# Side-chain swaps in an antibody Fv modelled against a YkgJ family protein

The target is a YkgJ family cysteine cluster protein, possibly a single domain of it.

Target sequence: MEVVLDCLKIKCHKCCEETEMQLSKSDIKRIEKLGYKADEFSEVKDGVRVLKNVDGKCFFLKDGKCSIYESRPFGCRLYPVVWDVERKRAVVHDFCPLASSVSKITLKKVERALKKHILSIFDEL

Starting Fv, heavy and light chains: VH: EVQLVESGGGLVQPGGSLRLSCAASGFRVYLNDMVWVRQAPGKGLEWVAFIMGGMAKRYYADTMKGRFTISRDNSKNTLYLQMNSLRAEDTAVYYCTRYGVDGGALDVWGQGTLVTVSS VL: DIQMTQSPSSLSASVGDRVTITCSASSSVLPVYWYQQKPGKSPKPWIYRTDNLASGVPSRFSGSGSGTDFTLTISSLQPEDFATYYCQHNYAGQMTFGQGTKVEIK

Structure prediction before any mutation:
Amino acid sequence: MEVVLDCLKIKCHKCCEETEMQLSKSDIKRIEKLGYKADEFSEVKDGVRVLKNVDGKCFFLKDGKCSIYESRPFGCRLYPVVWDVERKRAVVHDFCPLASSVSKITLKKVERALKKHILSIFDEL
Amino acid sequence: EVQLVESGGGLVQPGGSLRLSCAASGFRVYLNDMVWVRQAPGKGLEWVAFIMGGMAKRYYADTMKGRFTISRDNSKNTLYLQMNSLRAEDTAVYYCTRYGVDGGALDVWGQGTLVTVSS
Amino acid sequence: DIQMTQSPSSLSASVGDRVTITCSASSSVLPVYWYQQKPGKSPKPWIYRTDNLASGVPSRFSGSGSGTDFTLTISSLQPEDFATYYCQHNYAGQMTFGQGTKVEIK
């Protein structure tokens, strides 16, 4: 499951700069299948495993591209769709250059999976 | 009910460092987009830094990159701004504020904390 | 980066006057937001998504605009409207404020 945006085509990597993407167990296993060790690409903060940054950029950001694009974490697949805790729904984060291209049909498709993901990390909404 | 309270401002020498804190109540900082905005005396509003809820994606105004760091502590429900290599032009009231994702307004503001950078 | 230019930078008007403040962007933008700030106070959200009044904002205020040009209008200026008004926009991971418009009552 992923949002339509293709950051590789527009060479936009702002979502990969200064990011501590929170990882599910499934995310960790998927990346480990690529030959990485969990402590190599991530660290635990406040009881949640998050992606590491190197010089302010995601560990996997290389030459303006995600080096593990096809195996990227669940949150990276859904960005710019994020969870709005006050409205309790999926919304488009307006900081992404392609945010206006995300359809309402795409939001509805991903909303249940996103809610489940957030609950698995934080145990509250 | 929903409140933001900044602290940690004060007088600091050029080249010095200071950490601002913003204590939140009525909502969880780590699930919300949080922002620092500053206002020099007699001047307009200037964006400083942004941290996204959840994945903690951080953004900075160009003039703050490399000097300022936005962060948060979930256990204390607190937002931080670490300011290093301070200059006279960093003298301002610093506001902590919350960014609404759908709608984009800065909807909750603290009362601000004054940072004065002077020799 | 997008630049947001407000006009005028200040104005004086009489109670009852119609007041218009403009905010121009250097390129086409998503919805614009407006804030009111009184001296010694924090800014308050005033108009969101170009034309939606924030809670508690009097109906004499309105917002309009599209593309690069946006306005905040006060249909009949009141003494309590003395404040500085800021427009704001977000684009591509940057947040930009206009320089502000100070409204003074004659």

The starting site spans the target's Lys14–Gln22 stretch, the strands and loops from Tyr79 to Phe95, and the C-terminal Phe122 and Glu124. Numbering is sequential along each chain rather than by an antibody scheme. Binder residues are marked heavy or light, and unmarked residues belong to the target.

All structures and outcomes here are computed, and none is measured. Each variant is compared with the parent sequence, the best design up to that point.

## Heavy-chain contacts with Asp94 and the Glu18–Glu20 loop

In silico, heavy p.Tyr99His should leave affinity about the same. The CDR-H3 tyrosine lies against Asp94 and hydrogen-bonds to it, whereas histidine only grazes it. That bond appears dispensable when a polar ring remains. The parent sequence is kept.

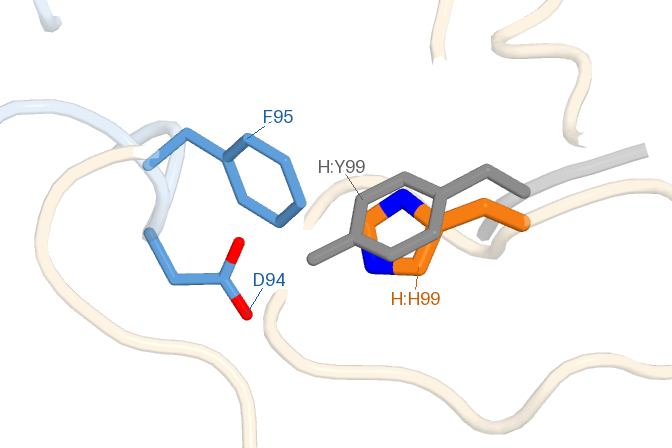
Heavy p.Tyr99His beside target Asp94 and Phe95, with the old side chain gray, the new one orange and target residues blue. Only one of the repeated predictions is pictured each time, with dashes for its possible hydrogen bonds; the text counts only contacts that most of the models share.

The heavy p.Ala56Ser + p.Tyr99Gly variant is predicted to bind worse than the parent sequence. Heavy Ala56, in CDR-H2, rests against Glu20 and becomes polar, while heavy position 99 loses the whole side chain that meets Asp94. The variant cannot be placed reliably, so its contacts are unknown and neither swap can be singled out. Both are dropped.

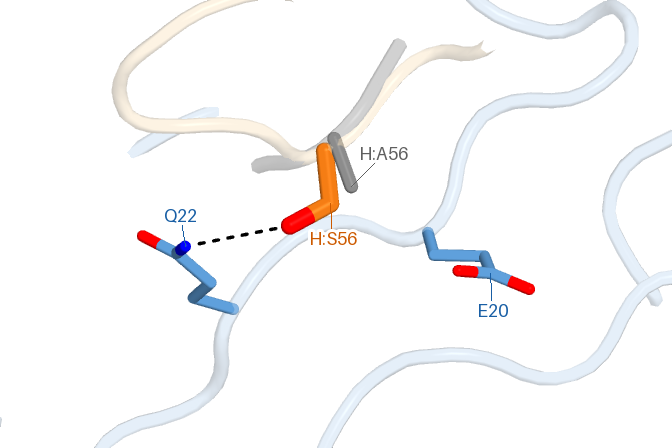
Heavy p.Ala56Ser with target Glu20 and Gln22.

Following heavy p.Arg58Phe, modelled affinity decreases. This CDR-H2 arginine forms a salt bridge with Glu20 and meets Glu18 through both packing and a backbone hydrogen bond. No dependable pose emerges for phenylalanine, but an uncharged ring plausibly suits this acidic loop less well. Arginine stays.

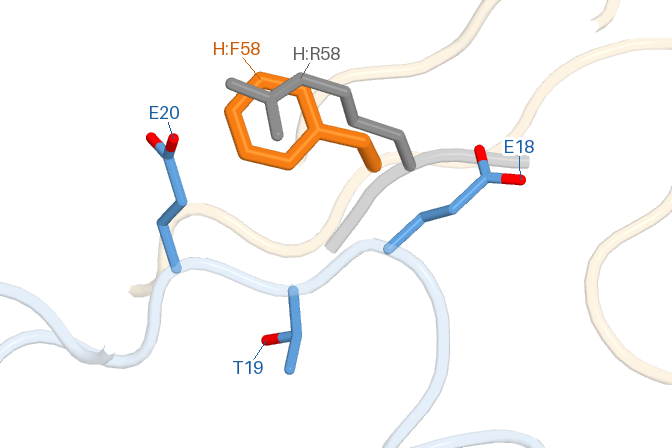
Heavy p.Arg58Phe with target Glu18, Thr19 and Glu20.

Predicted affinity for the heavy p.Tyr99Leu variant goes down, and the swap is discarded. Its pose is also uncertain. Leucine has neither a flat ring nor a polar group to offer Asp94. Since histidine is tolerated and the glycine-containing variant is not, a ring able to hydrogen-bond may be what this position needs.

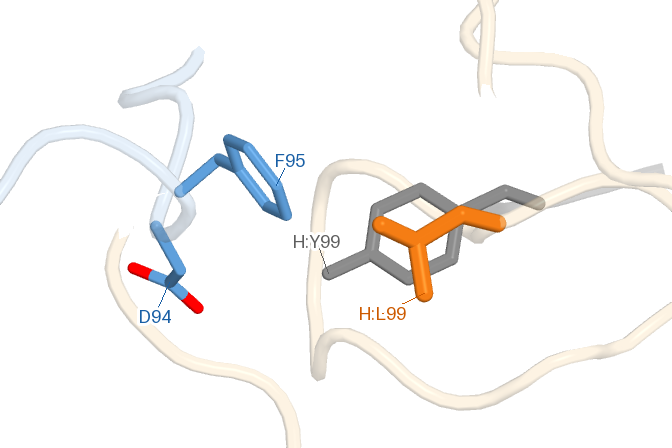
Heavy p.Tyr99Leu with target Asp94 and Phe95.

## CDR-H1 and the target's C-terminal end

Computed binding under heavy p.Leu31Phe is improved. Leucine contacts Val85 and Glu124, while phenylalanine keeps Val85 and reaches Leu125. The neighbouring heavy Tyr30 also gains a hydrogen bond to Gln22. The larger ring probably covers these nonpolar side chains better, and the variant becomes the parent sequence.

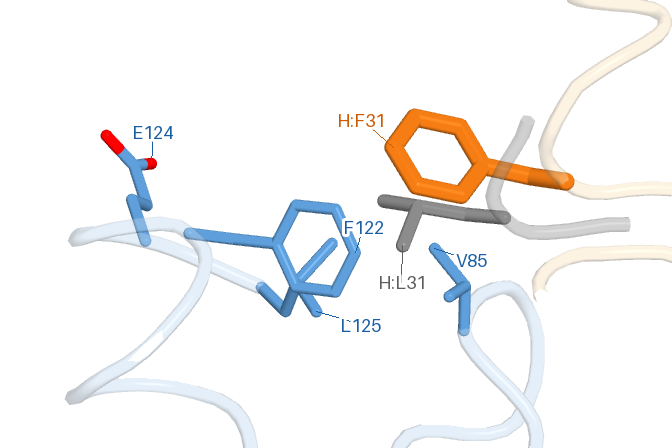
Heavy p.Leu31Phe with target Val85, Phe122, Glu124 and Leu125.

When heavy p.Tyr30Arg + p.Asp102Ser is introduced, predicted binding is improved. Heavy Arg30 gives up the tyrosine's bond to Gln22 but stays against Phe122, adding a salt bridge with Glu124 and a hydrogen bond to the Asp46 backbone. In CDR-H3, heavy Asp102 only brushes Arg87, whereas serine sits against it and hydrogen-bonds to Asp84. Heavy Val101 also reaches Asp84.

Both swaps make the binder less negative near target acids, which may explain the gain, although their shares cannot be separated. Both are carried forward.

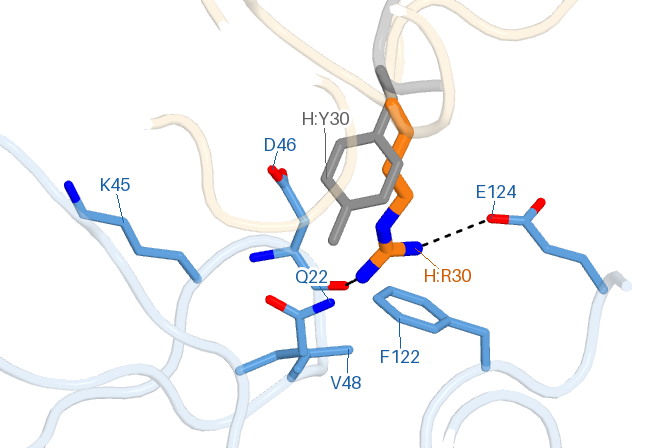
Heavy p.Tyr30Arg with target Gln22, Asp46, Phe122 and Glu124.

## CDR-L3 and CDR-H2

In silico, light p.Gly93Arg should lower affinity. The CDR-L3 glycine makes a backbone hydrogen bond with Phe95. Arginine keeps it and adds contact with Lys14, Phe95 and Pro97, but light Ala92 loses its bond to Lys14 and heavy Val101 leaves Asp84. A positive charge beside Lys14 may outweigh the extra packing. The swap is not kept.

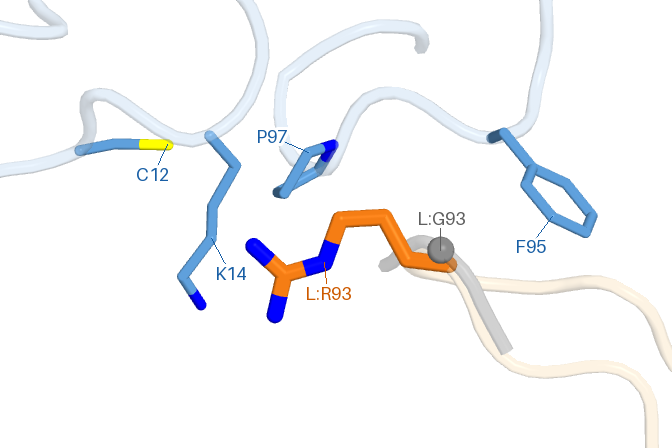
Light p.Gly93Arg with target Lys14, Phe95 and Pro97.

The heavy p.Gly53Phe variant is judged a better binder in the model. This CDR-H2 glycine has no consistent partner. Phenylalanine lies against Val85 and Phe122, and its backbone hydrogen-bonds to Gln22. Nearby, heavy Met55 gains Cys15 and trades packing against Thr19 for a backbone bond to it. The ring seems to fill unused hydrophobic space beside heavy Phe31, and it joins the parent sequence.

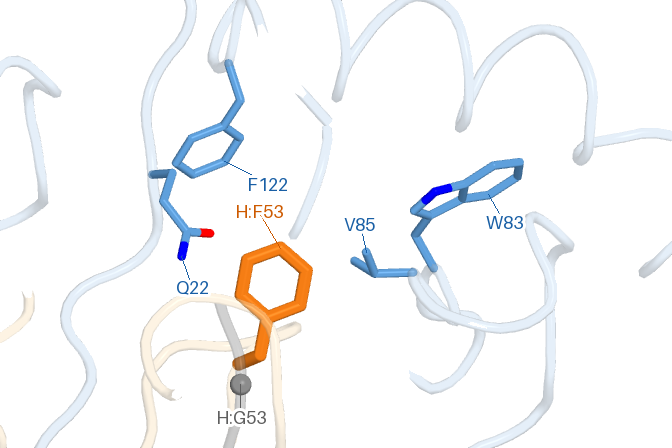
Heavy p.Gly53Phe with target Gln22, Trp83, Val85 and Phe122.

Following heavy p.Phe50Val + light p.Gly93Phe, predicted affinity increases. Heavy Phe50, in CDR-H2, contacts His93 and Phe95, but valine makes no lasting contact. Light Phe93 retains the backbone bond to Phe95 and settles against Lys14, Tyr79, Phe95 and Cys96. Elsewhere, heavy Asn32 gains a hydrogen bond to Glu86, and heavy Met52 loses Tyr79.

In effect, the aromatic partner of Phe95 moves from the heavy chain to the light, and the smaller valine may make room for it. The pair is adopted without either swap being tested alone.

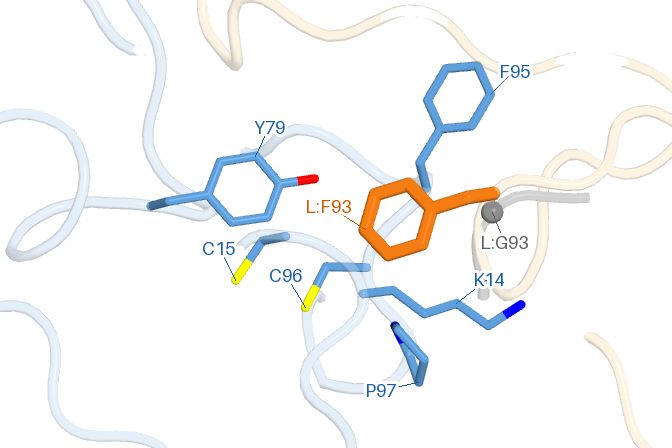
Light p.Gly93Phe with target Lys14, Tyr79, Phe95 and Cys96.

Predicted affinity for the light p.Phe93Ile variant goes down. Isoleucine holds Lys14, Phe95 and the backbone bond but loses Tyr79 and Cys96. Hydrophobicity alone therefore seems insufficient, and the reach of a flat ring probably matters. Phenylalanine stays.

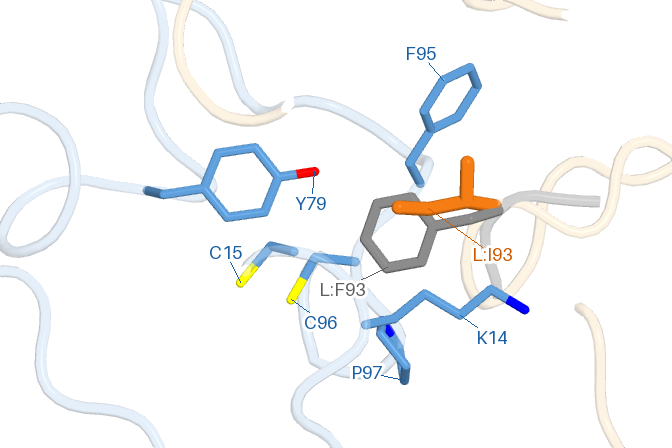
Light p.Phe93Ile with target Lys14, Tyr79, Phe95 and Cys96.

Modelled binding under light p.Pro31Glu + p.Phe93Asn is severely impaired. Light Pro31, in CDR-L1, just reaches Asp94, and glutamate finds no stable partner. Light Asn93 loses the ring's packing and the backbone bond to Phe95, keeping only a faint contact with Lys14. That loss fits the isoleucine result, but an acid placed near Asp94 could also contribute. Neither swap is kept.

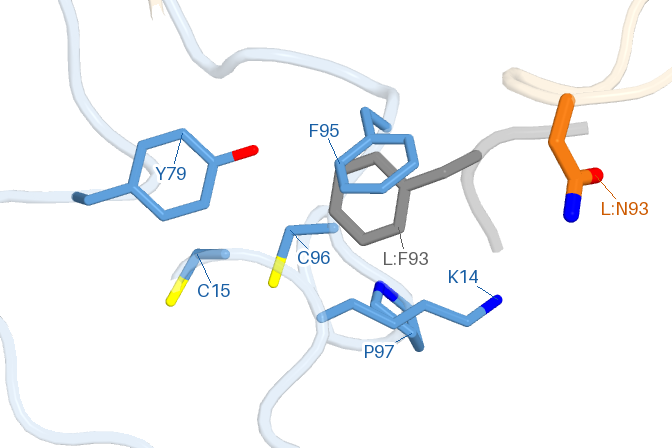
Light p.Phe93Asn with target Lys14, Tyr79, Phe95 and Cys96.

## Heavy-chain loops around His93, Arg87 and Val82

When heavy p.Asp33Leu is introduced, computed binding is weakened. The CDR-H1 aspartate hydrogen-bonds to His93, whereas leucine merely rests against it. CDR-H2 contacts also shift: heavy Met55 gains some, but heavy Phe53 loses its bond to Gln22 and heavy Ala56 leaves Glu20. Packing apparently cannot replace this polar pairing, so aspartate stays.

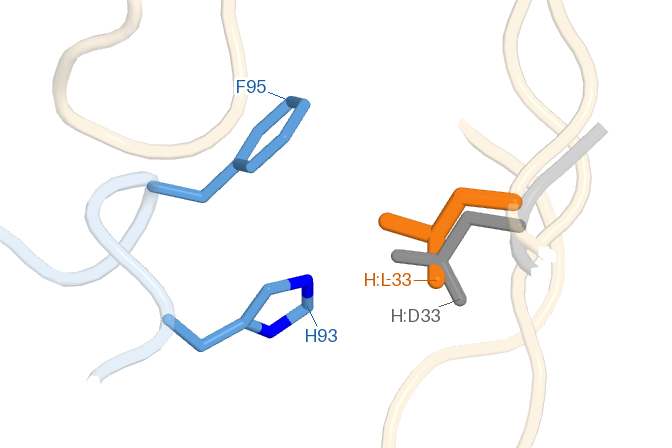
Heavy p.Asp33Leu with target His93 and Phe95.

In silico, heavy p.Gly104Asn should not appreciably alter affinity. The CDR-H3 glycine skims Asp94, and asparagine instead hydrogen-bonds to Arg87. Heavy Ser102 exchanges its bond to Asp84 for bonds to the backbone of Val92 and Asp94. Gains and losses seem to cancel, and the parent sequence stands.

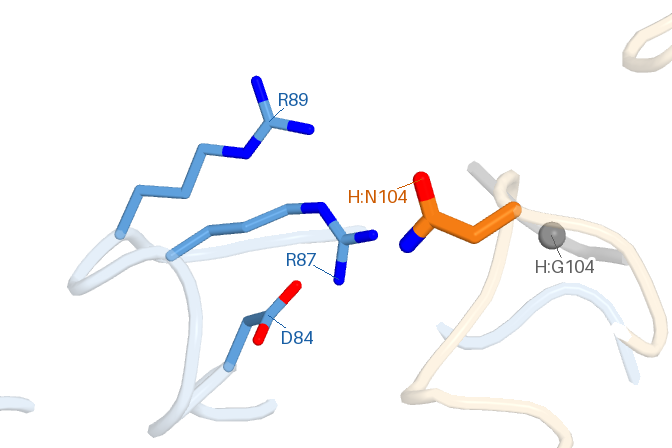
Heavy p.Gly104Asn with target Asp84, Arg87 and Arg89, the old binder laid onto the new pose.

The heavy p.Arg30Tyr + p.Gly54Thr variant is predicted to bind about as well as the parent sequence. Restoring heavy Tyr30 keeps Phe122 but forfeits the Glu124 salt bridge and the Asp46 bond. Heavy Gly54, in CDR-H2, is only loosely in touch with Met21, Gln22 and Val82, while threonine makes firm contact with Val82. A loss at one position may mask a gain at the other, though both could be neutral. The pair is not adopted.

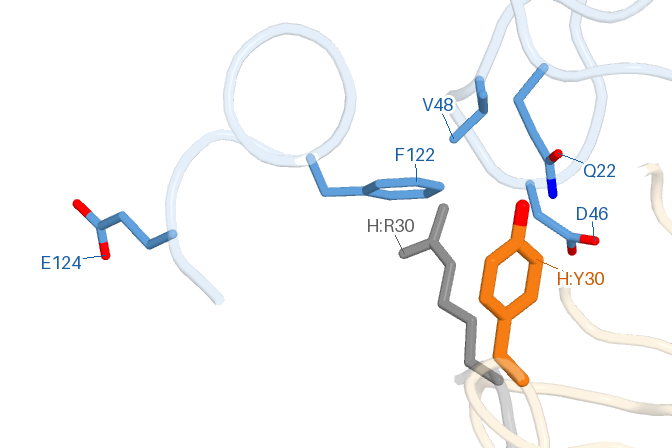
Heavy p.Arg30Tyr with target Asp46, Phe122 and Glu124.

Following heavy p.Gly54Ile, modelled affinity increases. Isoleucine fits against both Met21 and Val82. Heavy Met55 gains contact with Met21 and a backbone bond to Gln22, although heavy Lys57 loses contacts with Glu17 and Glu18. As threonine's contact also suggests, there seems to be room for a branched side chain, and a nonpolar one suits these neighbours. This variant becomes the parent sequence.

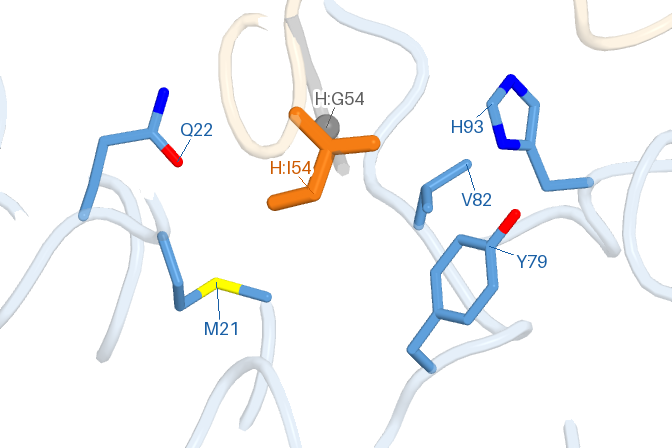
Heavy p.Gly54Ile with target Met21, Gln22, Tyr79 and Val82.

## The Tyr79, His93 and Phe95 surface

Predicted affinity for the light p.Phe93Trp variant stays about the same. Tryptophan reproduces phenylalanine's contacts with Lys14, Cys15, Tyr79, Phe95 and Cys96, including the backbone bond. The site accepts a larger ring, but that ring finds no new partner. Phenylalanine is retained.

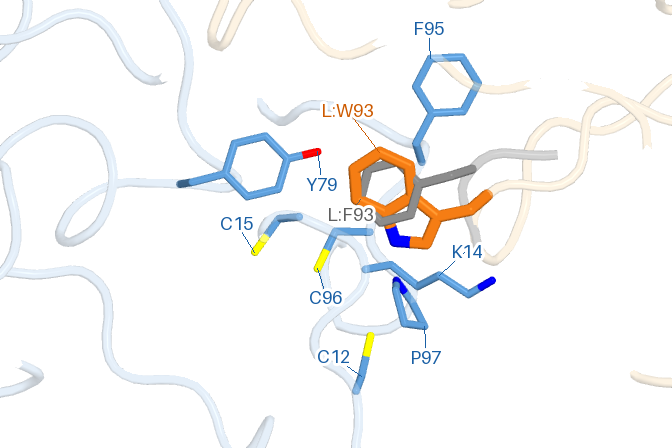
Light p.Phe93Trp with target Lys14, Cys15, Tyr79, Phe95 and Cys96.

Computed binding under heavy p.Asp33His is severely impaired. Histidine loses the hydrogen bond to His93 and scarcely meets it. Heavy Ile54 also loses Met21, and light Phe93 loses Tyr79. Together with the leucine result, this suggests that His93 needs a short, acidic partner, with extra bulk unsettling nearby packing. The swap is discarded.

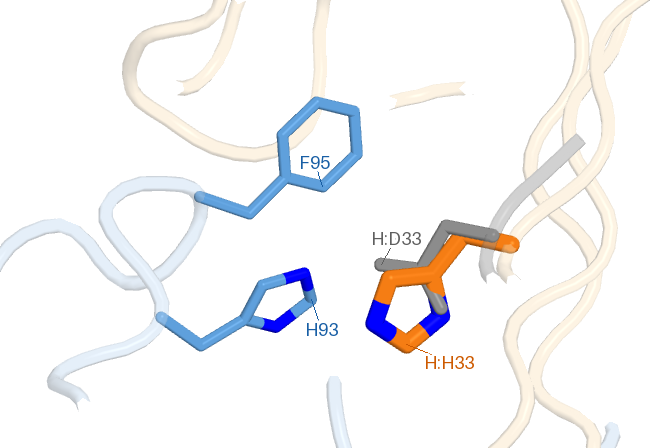
Heavy p.Asp33His with target His93 and Phe95.

## The resulting interface

The best design carries heavy p.Tyr30Arg + p.Leu31Phe + p.Phe50Val + p.Gly53Phe + p.Gly54Ile + p.Asp102Ser and light p.Gly93Phe. It is predicted to bind far better than the starting Fv, with a confidently modelled interface.

Final sequence: VH: EVQLVESGGGLVQPGGSLRLSCAASGFRVRFNDMVWVRQAPGKGLEWVAVIMFIMAKRYYADTMKGRFTISRDNSKNTLYLQMNSLRAEDTAVYYCTRYGVSGGALDVWGQGTLVTVSS VL: DIQMTQSPSSLSASVGDRVTITCSASSSVLPVYWYQQKPGKSPKPWIYRTDNLASGVPSRFSGSGSGTDFTLTISSLQPEDFATYYCQHNYAFQMTFGQGTKVEIK

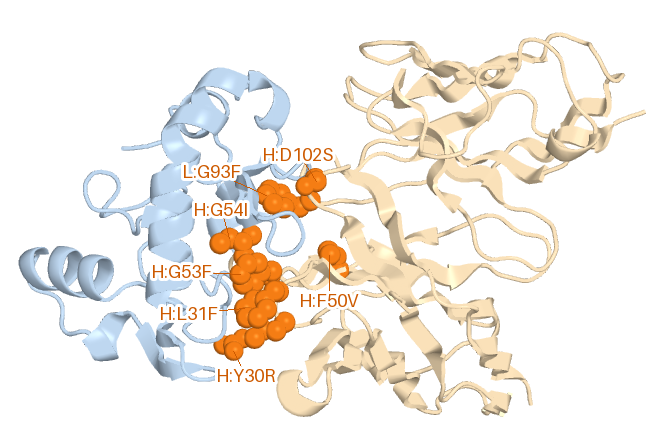
The whole final complex, with the target pale blue, the binder pale orange and side chains that differ from the start as orange spheres.

## What the target wants from a binder

The predictions favor large nonpolar side chains on the target's hydrophobic patches. Phenylalanines at heavy 31 and 53 cover Val85 and Phe122, and isoleucine at heavy 54 meets Met21 and Val82. At light 93, with valine at heavy 50, phenylalanine or tryptophan suits the surface formed by Tyr79, Phe95 and Cys96.

Among polar positions, they favor keeping heavy Asp33 opposite His93, arginine at heavy 58 near the acidic loop, and tyrosine or histidine at heavy 99. Heavy Arg30 facing Glu124 and heavy Ser102 facing Asp84 are supported as a pair.

They argue against leucine or histidine at heavy 33, phenylalanine at heavy 58, leucine at heavy 99, and the non-aromatic side chains tried at light 93. Added contacts alone are a poor guide, since they can come with losses elsewhere on the interface.